The target is a tail assembly protein, with the sequence: MTTNSPVVVTMKDIRACKMCSGGTRDFFRRHNMDWSKFLAEGLPEEQFIATGDAMAMQVVNKARERHGR

The starting antibody Fv, numbered sequentially along each chain, is: VH: EVQLVESGGALVQPGRSLRLSCAASGFSSDPGEMHWVRQAPGKGLEWVSGIAEIGGKTGYADSVKGRFTISRDNAKNSLYLQVNSLRAEDTALYYCVKIVALVNKSSGPVTRFDYWGQGTLVTVSS VL: DIVMTQFPLSLPVTPGEPASISCRSSQSLQVSPDIHLLDWYLQKPGQSPQLLIYLNSRRTSGVPDRFSGSGSGTDFTLKISRVEAEDVGVYYCMQFREPRTFGQGTRLEIK

Predicted structure:
């Protein structure tokens, strides 16, 4: 079992889920998520997972695939 | 102050339909992901349906697929559950639920907490 | 659907004594070494359920530190280090990996 780097969600994963940027920014605002940091370096998957949102989970799944998980 | 108030529960015969409503107040913006959870008298909790914050993706428990439809009106801050072809086993108190998750720092831990309504009772009896 | 199984279903406890409630899932709820998609709820008599522990081990606001959650994979445990009268009610585990299912509940009572 290899130890992997933390999974980071980026805009690539948002686009892979075909989500609109307006709805995504509203989501970030509702959960107090840092949009500027997201655009610059992404955010840890835990922030998305902890929302419990079904689309956030799909985005996390794309990010995990991109990380080989 | 956040409040969730359900309505629309009634005593109905099998095969009938009802529309359950949940009025949400106290949110600073549109409601996020919301759920319906039911509890039959004297029984445990059963998740029924949910609607996502993004894209409006819906989910259903196998026991209600094809019969129940969840929807939301963001302008009215309201969640709905259309319950069709009701059966005796659908008898339950139906709760409206919202889970809140807030990031405490830009890369720090997330705090979760919930709001539940008082429920609206659906009784399906011949 | 992921089946959640709780043990025991009924748990009488003497005040001041510890309590332990087990929850087993039919599939792993672990999505990373530190992230498990499992919450615990408490429904006190006559009340709506309330979130107690999220992501297996995190207490929500206002929950005393005598409550703790642990476990991984498919086996999870909620512990109460010293049961108090206000702790009576039904405890449910709930998975949210796919899509959401509750355990049957564990009724905690003071004997």
């Amino acid at each position: 079992m290899t130890t992997n780097s933390p999974v980071v969600v980026t805009m690539k994963d948002i686009r892979a889920c075909k989500m609109c940027s307006g709805g995504t920014r509203d989501f970030f605002r509702r959960h107090n998520m840092d949009w500027s940091k997201f655009l610059a370096e992404g955010l840890p998957e835990e922030q998305f997972i902890a929302t419990g949102d079904a689309m956030a989970m799909q985005v996390v799944n794309k990010a995990r695939e991109r990380h080989g998980r | 102050e956040v409040q969730l108030v359900e309505s629309g529960g009634a005593l109905v015969q099998p095969g009938r339909s009802l529309r359950l409503s949940c009025a949400a107040s106290g949110f600073s913006s549109d409601p996020g992901e919301m759920h319906w959870v039911r509890q039959a008298p004297g029984k445990g909790l059963e998740w029924v349906s949910g609607i996502a914050e993004i894209g409006g993706k819906t989910g259903y428990a196998d026991s209600v697929k094809g019969r129940f439809t969840i929807s939301r009106d963001n302008a009215k801050n309201s969640l709905y559950l259309q319950v069709n072809s009701l059966r005796a086993e659908d008898t339950a108190l139906y709760y409206c639920v919202k889970i809140v998750a807030l990031v405490n720092k830009s890369s720090g831990p997330v705090t979760r907490f919930d709001y539940w309504g008082q429920g609206t009772l659906v009784t399906v009896s011949s | 659907d992921i089946v959640m199984t709780q043990f025991p279903l009924s748990l009488p406890v003497t005040p001041g004594e510890p309590a332990s409630i087990s929850c087993r899932s039919s599939q792993s709820l672990q999505v990373s070494p530190d992230i498990h998609l499992l919450d615990w709820y408490l429904q006190k008599p006559g009340q709506s359920p309330q979130l107690l522990i999220y992501l297996n081990s995190r207490r929500t606001s206002g929950v005393p530190d005598r409550f703790s959650g642990s476990g991984s994979g498919t086996d999870f445990t909620l512990k109460i280090s010293r049961v108090e009268a206000e702790d009576v009610g039904v405890y449910y585990c709930m998975q949210f990996r796919e899509p959401r299912t509750f355990g049957q509940g564990t009724r905690l009572e003071i004997k």

All structures and outcomes described here are model predictions, and none comes from an experiment.

The first trial makes the replacement VH E33N. The original glutamate hydrogen-bonds to the target's backbone at Asp53 and Ala54, close to Asp53's negative charge. Predicted affinity is higher, and this becomes the running best. Asn33 bonds to the backbone of target Thr51 instead, probably preserving a polar anchor while relieving repulsion.

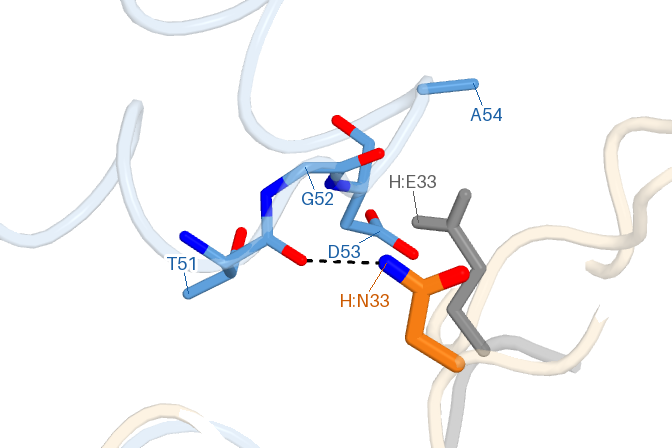
VH E33N beside target Thr51, Gly52, Asp53 and Ala54, with the old side chain gray, the new one orange and the target blue. Here and below, any dashes link polar atoms that lie close in one sampled model; a bond that most other predictions lack is treated as absent in the text.

Trial 2 combines VH I54Q, I99T and V110Y with VL S32Y. VH Ile54 rests against target Met19, Gly23 and Phe27, and VH Val110 against Gln47 and Ala50; the other positions graze the target. Computed binding goes down sharply. No reliable pose emerges, so lost hydrophobic contact and crowding by tyrosine are only possible explanations.

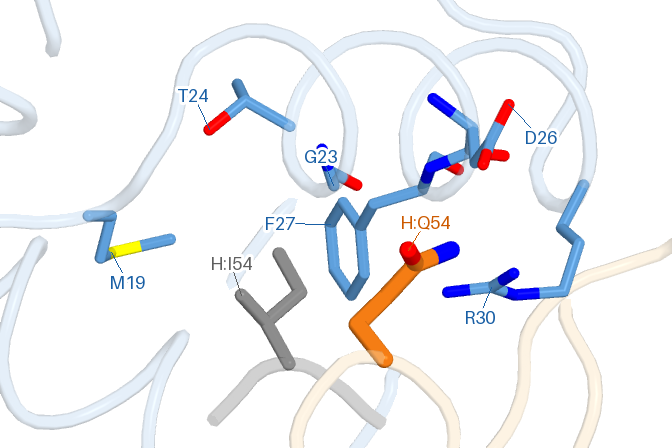
VH I54Q, overlaid on the earlier pose near target Met19, Gly23 and Phe27.

Trial 3 pairs VH V100L and V110P in CDR-H3. Val100 has no lasting contact, while Val110 meets target Gln47 and Ala50. Computed binding goes up, and both replacements are kept. Leu100 brushes target Arg30 and His31, and Pro110 adds contact with target Glu46. Proline may steady the loop, though neither replacement is tested alone.

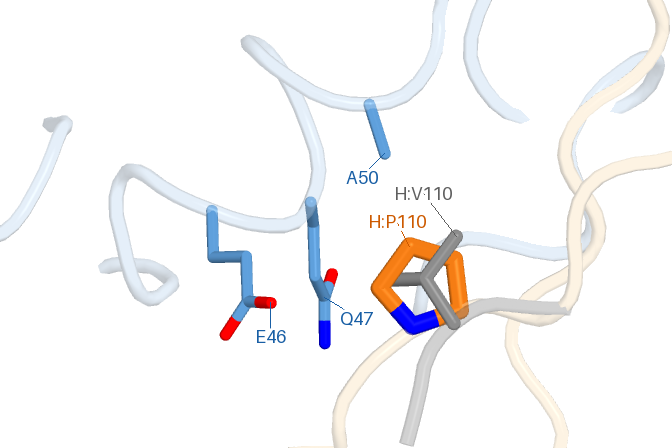
VH V110P with target Glu46, Gln47 and Ala50.

In trial 4, VH K105Q replaces a lysine that only skims target Gln47. Predicted affinity is much lower. The variant cannot be placed confidently on the target, a result that so faint a contact does not explain.

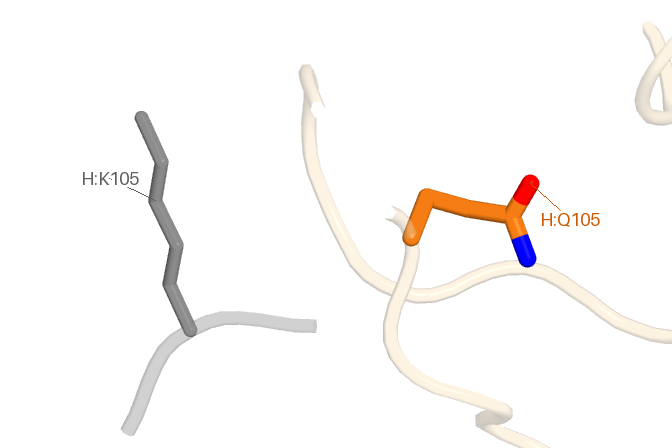
VH K105Q, overlaid on the earlier pose, with no target residue near enough to draw.

Trial 5 exchanges isomers through VH I54L and L102I. Ile54 lies against target Met19, Gly23 and Phe27, and Leu102 against target His31. The pair gives a far lower predicted affinity. Ile102 still meets His31, but Leu54 retains only Met19. Side-chain shape appears to matter at this hydrophobic patch, although either replacement could contribute.

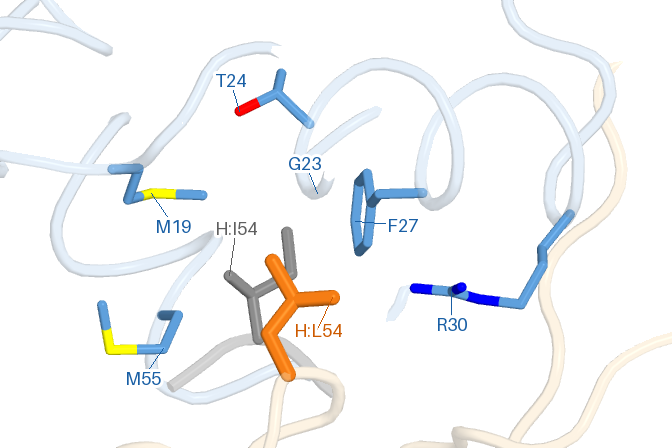
VH I54L near target Met19, Gly23 and Phe27.

Trial 6 makes VH L102V and G108K. Leu102 contacts target His31, and the backbone of Gly108 hydrogen-bonds to target Gln47. Computed binding goes down. The shorter Val102 hardly reaches His31, and Lys108 holds no steady contact, suggesting that CDR-H3 sits less snugly.

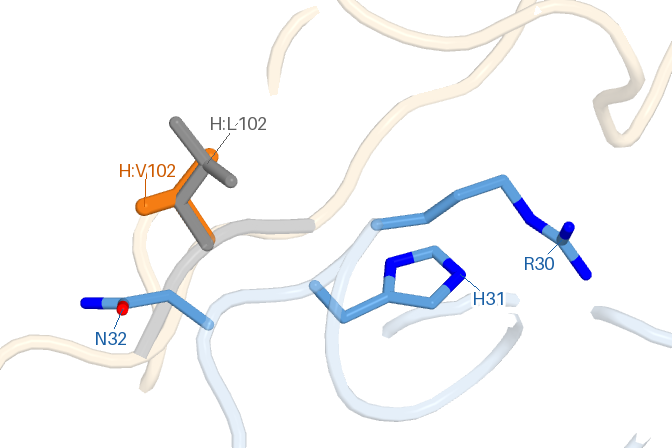
VH L102V beside target Arg30, His31 and Asn32.

Trial 7 brings together VH E53H, L102N and P110T with VL R58T. VH Glu53 forms a salt bridge with target Arg30 and a hydrogen bond with His31, which VH Leu102 also touches. VH Pro110 covers target Glu46, Gln47 and Ala50, and VL Arg58 pairs with Glu46. Predicted affinity is far lower. There is no dependable pose, but removing complementary charges from both chains is a plausible cause.

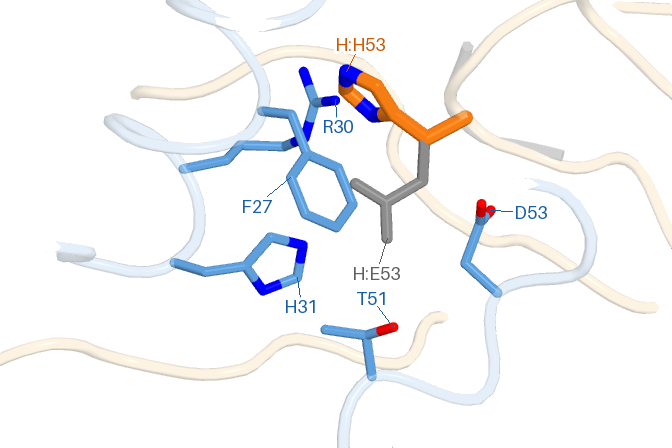
VH E53H, overlaid on the earlier pose among target Phe27, Arg30, His31 and Asp53.

Trial 8 tests VH A52S and S107T. Ala52 lightly touches target Asp53, Ala54 and Met55, while Ser107 hydrogen-bonds to target Lys37. The result is lower predicted affinity. Ser52 settles against Met55, but Thr107 lacks the bond to Lys37, which may account for the decline.

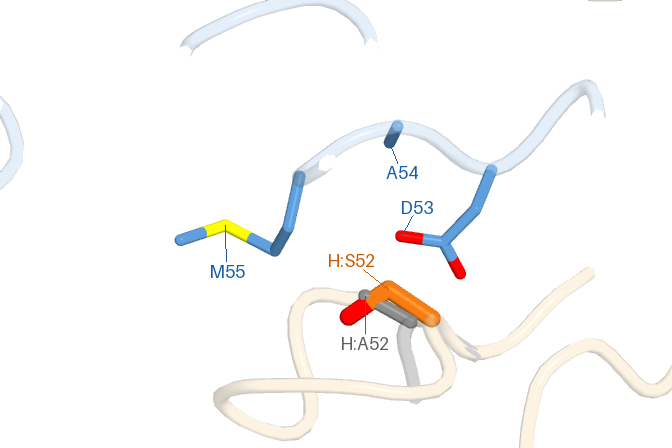
VH A52S with target Asp53, Ala54 and Met55.

Trial 9 makes VL V31Y, H36N, L37V and R58K. The backbone of Val31 bonds to target Arg64, His36 has no steady contact, Leu37 grazes target Ile49 and Met57, and Arg58 pairs with target Glu46. Computed binding goes up, and all four enter the running best. Tyr31 keeps the backbone bond and spreads across target Ile49, Met57, Val60 and Arg64, while the other replacements leave their contacts unchanged. Covering this largely hydrophobic surface is a likely benefit, though the tyrosine is not isolated.

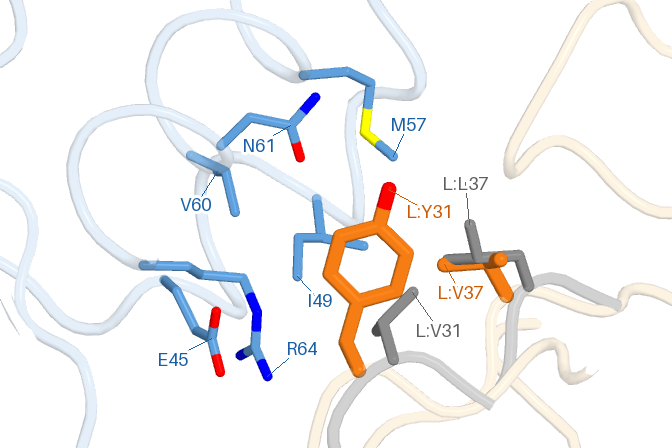
VL V31Y and L37V near target Ile49, Met57, Val60 and Arg64.

Trial 10 combines VH N33R, L100P and A101P with VL S32D. VH Asn33 bonds to the backbone of target Thr51, and VH Ala101 uses its own backbone to bond to target His31; the other positions make glancing contacts. Computed binding goes down steeply, and no trustworthy pose results. Consecutive prolines may distort CDR-H3, and arginine may be too large for its site.

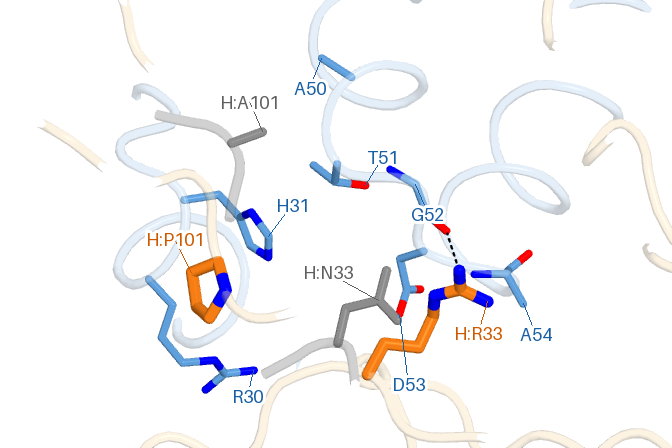
VH N33R and A101P with target His31, Ala50, Thr51 and Asp53.

Trial 11 pairs VH A52N with VL Y31D. The alanine skims target Asp53, Ala54 and Met55, and the tyrosine covers target Ile49, Met57, Val60 and Arg64. Predicted affinity comes out much lower. VH Asn52 meets Met55, while VL Asp31 keeps only Ile49 and the backbone bond to Arg64. A small, charged side chain probably suits that hydrophobic surface poorly.

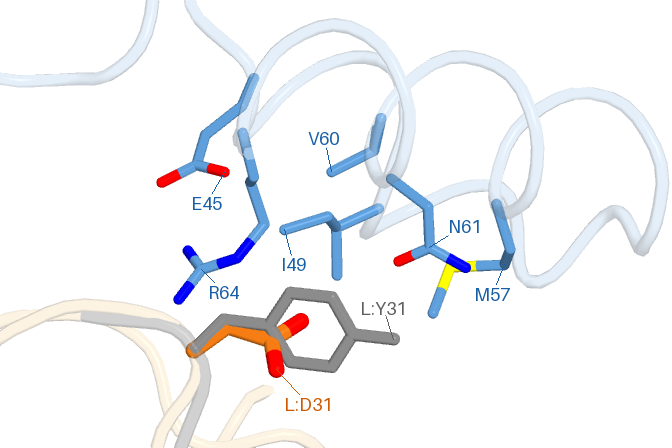
VL Y31D beside target Ile49, Met57, Val60 and Arg64.

Trial 12 repeats VH A52S, now with VH P109K. Ala52 sits loosely by target Asp53, Ala54 and Met55, and Pro109 just reaches target Glu46. Predicted affinity is higher, and both are carried forward. Ser52 now hydrogen-bonds to Asp53, and Lys109 forms a salt bridge with Glu46. Both plausibly complement these acidic residues, although trial 8 shows that the serine does not guarantee a gain.

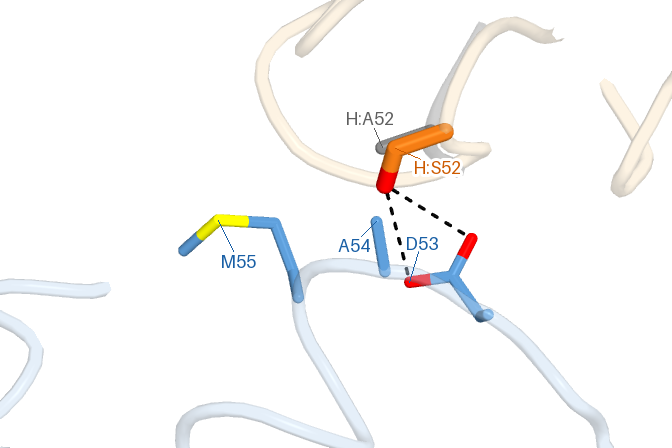
VH A52S next to target Asp53, Ala54 and Met55.

Trial 13 makes VH D30E, P31E and L100I with VL Y31F. The three VH residues border target Arg30, and the tyrosine lies on the patch around target Met57. Computed binding is essentially unchanged, so the running best stays. VH Glu30 gains a salt bridge to Arg30, perhaps offset by the loss of VH Ser52's hydrogen bond. VL Phe31 preserves the tyrosine's contacts, suggesting that the ring matters more than the hydroxyl.

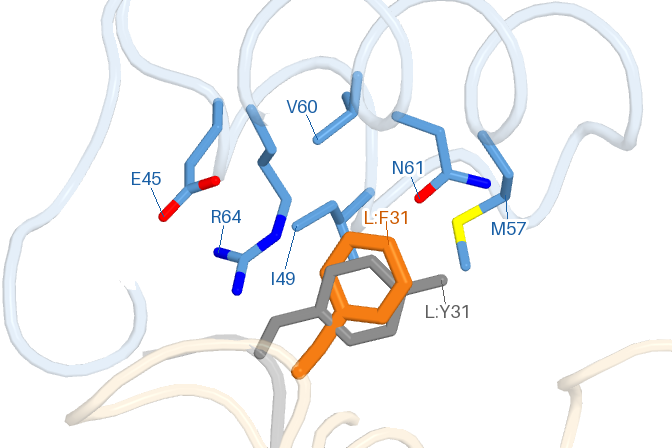
VL Y31F with target Ile49, Met57, Val60 and Arg64.

Trial 14 couples VH K105Q with VL R97L. In this design the lysine rests on target Asn32 and Asp34, while the arginine has no persistent contact. Predicted affinity stays about level, and neither is kept. VH Gln105 adds hydrogen bonds to Asn32, and VL Leu97 brushes target Met57. The contrast with trial 4 suggests that the effect of K105Q depends on the surrounding sequence.

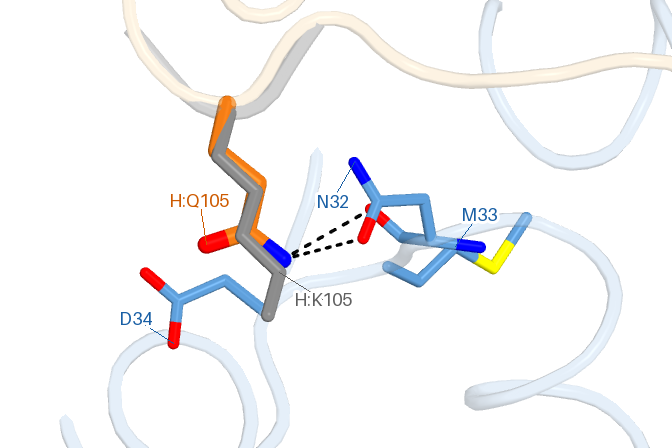
VH K105Q beside target Asn32, Met33 and Asp34.

Trial 15 joins VH G32L to VH K105Q. Gly32 has no regular partner, and Lys105 lies against target Asn32 and Asp34. Computed binding hardly moves, leaving the running best in place. Leu32 grazes target Arg30, and Gln105 again bonds to Asn32, perhaps merely replacing bonds to water.

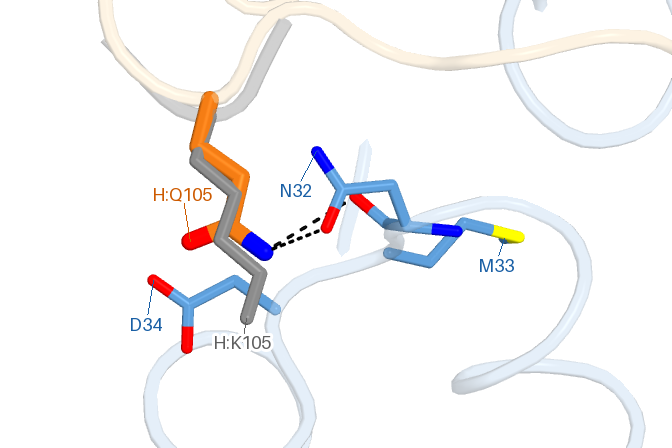
VH K105Q with target Asn32, Met33 and Asp34.

Trial 16 makes VL P99G, at a CDR-L3 position without stable target contact. Predicted affinity is about the same, and the replacement is not kept. Glycine likewise finds no partner, which probably explains the indifference.

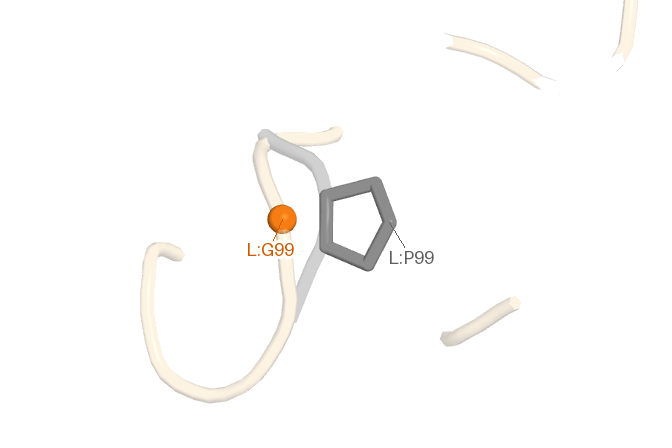
VL P99G, with no target residue close enough to show.

The best design overall is that of trial 12, with a predicted affinity far higher than the start's and a confidently modelled interface. It carries VH E33N, A52S, V100L, P109K and V110P, and VL V31Y, H36N, L37V and R58K.

Its sequence is: VH: EVQLVESGGALVQPGRSLRLSCAASGFSSDPGNMHWVRQAPGKGLEWVSGISEIGGKTGYADSVKGRFTISRDNAKNSLYLQVNSLRAEDTALYYCVKILALVNKSSGKPTRFDYWGQGTLVTVSS VL: DIVMTQFPLSLPVTPGEPASISCRSSQSLQYSPDINVLDWYLQKPGQSPQLLIYLNSKRTSGVPDRFSGSGSGTDFTLKISRVEAEDVGVYYCMQFREPRTFGQGTRLEIK

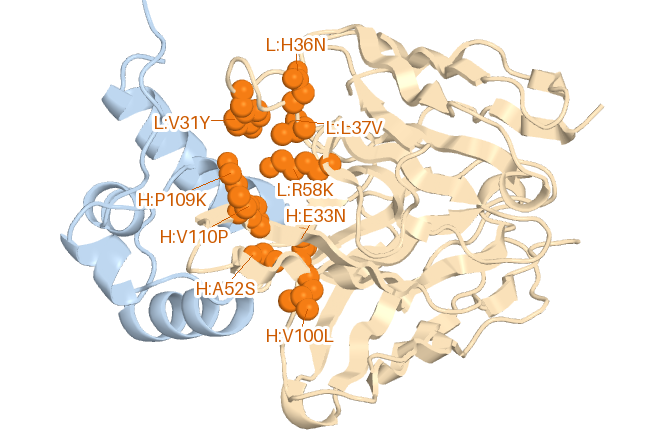
The final complex, with the target pale blue, the binder pale orange and side chains that differ from the start as orange spheres.

Against this target, the predictions favor well-fitted hydrophobic side chains alongside complementary polar ones. An aromatic ring at VL 31 covers target Ile49, Met57 and Val60, and isoleucine at VH 54 fits target Met19 and Phe27. Near target Asp53, neutral asparagine is preferred to glutamate at VH 33, the only gain traced to a single replacement, and serine at VH 52 can supply a hydrogen bond. Lysines at VH 109 and VL 58 pair with target Glu46, while VH Glu53 pairs with target Arg30.

The favored CDR-H3 holds target His31 through Leu102 and the backbones of Ala101 and Val103, with Gly108 and Pro110 against the target helix spanning Glu46 to Ala50. Judging from combined replacements, the predictions argue against prolines at VH 100 and 101, reshaping VH 54 or 102, putting an acid at VL 31, and removing the salt bridges to target Arg30 and Glu46.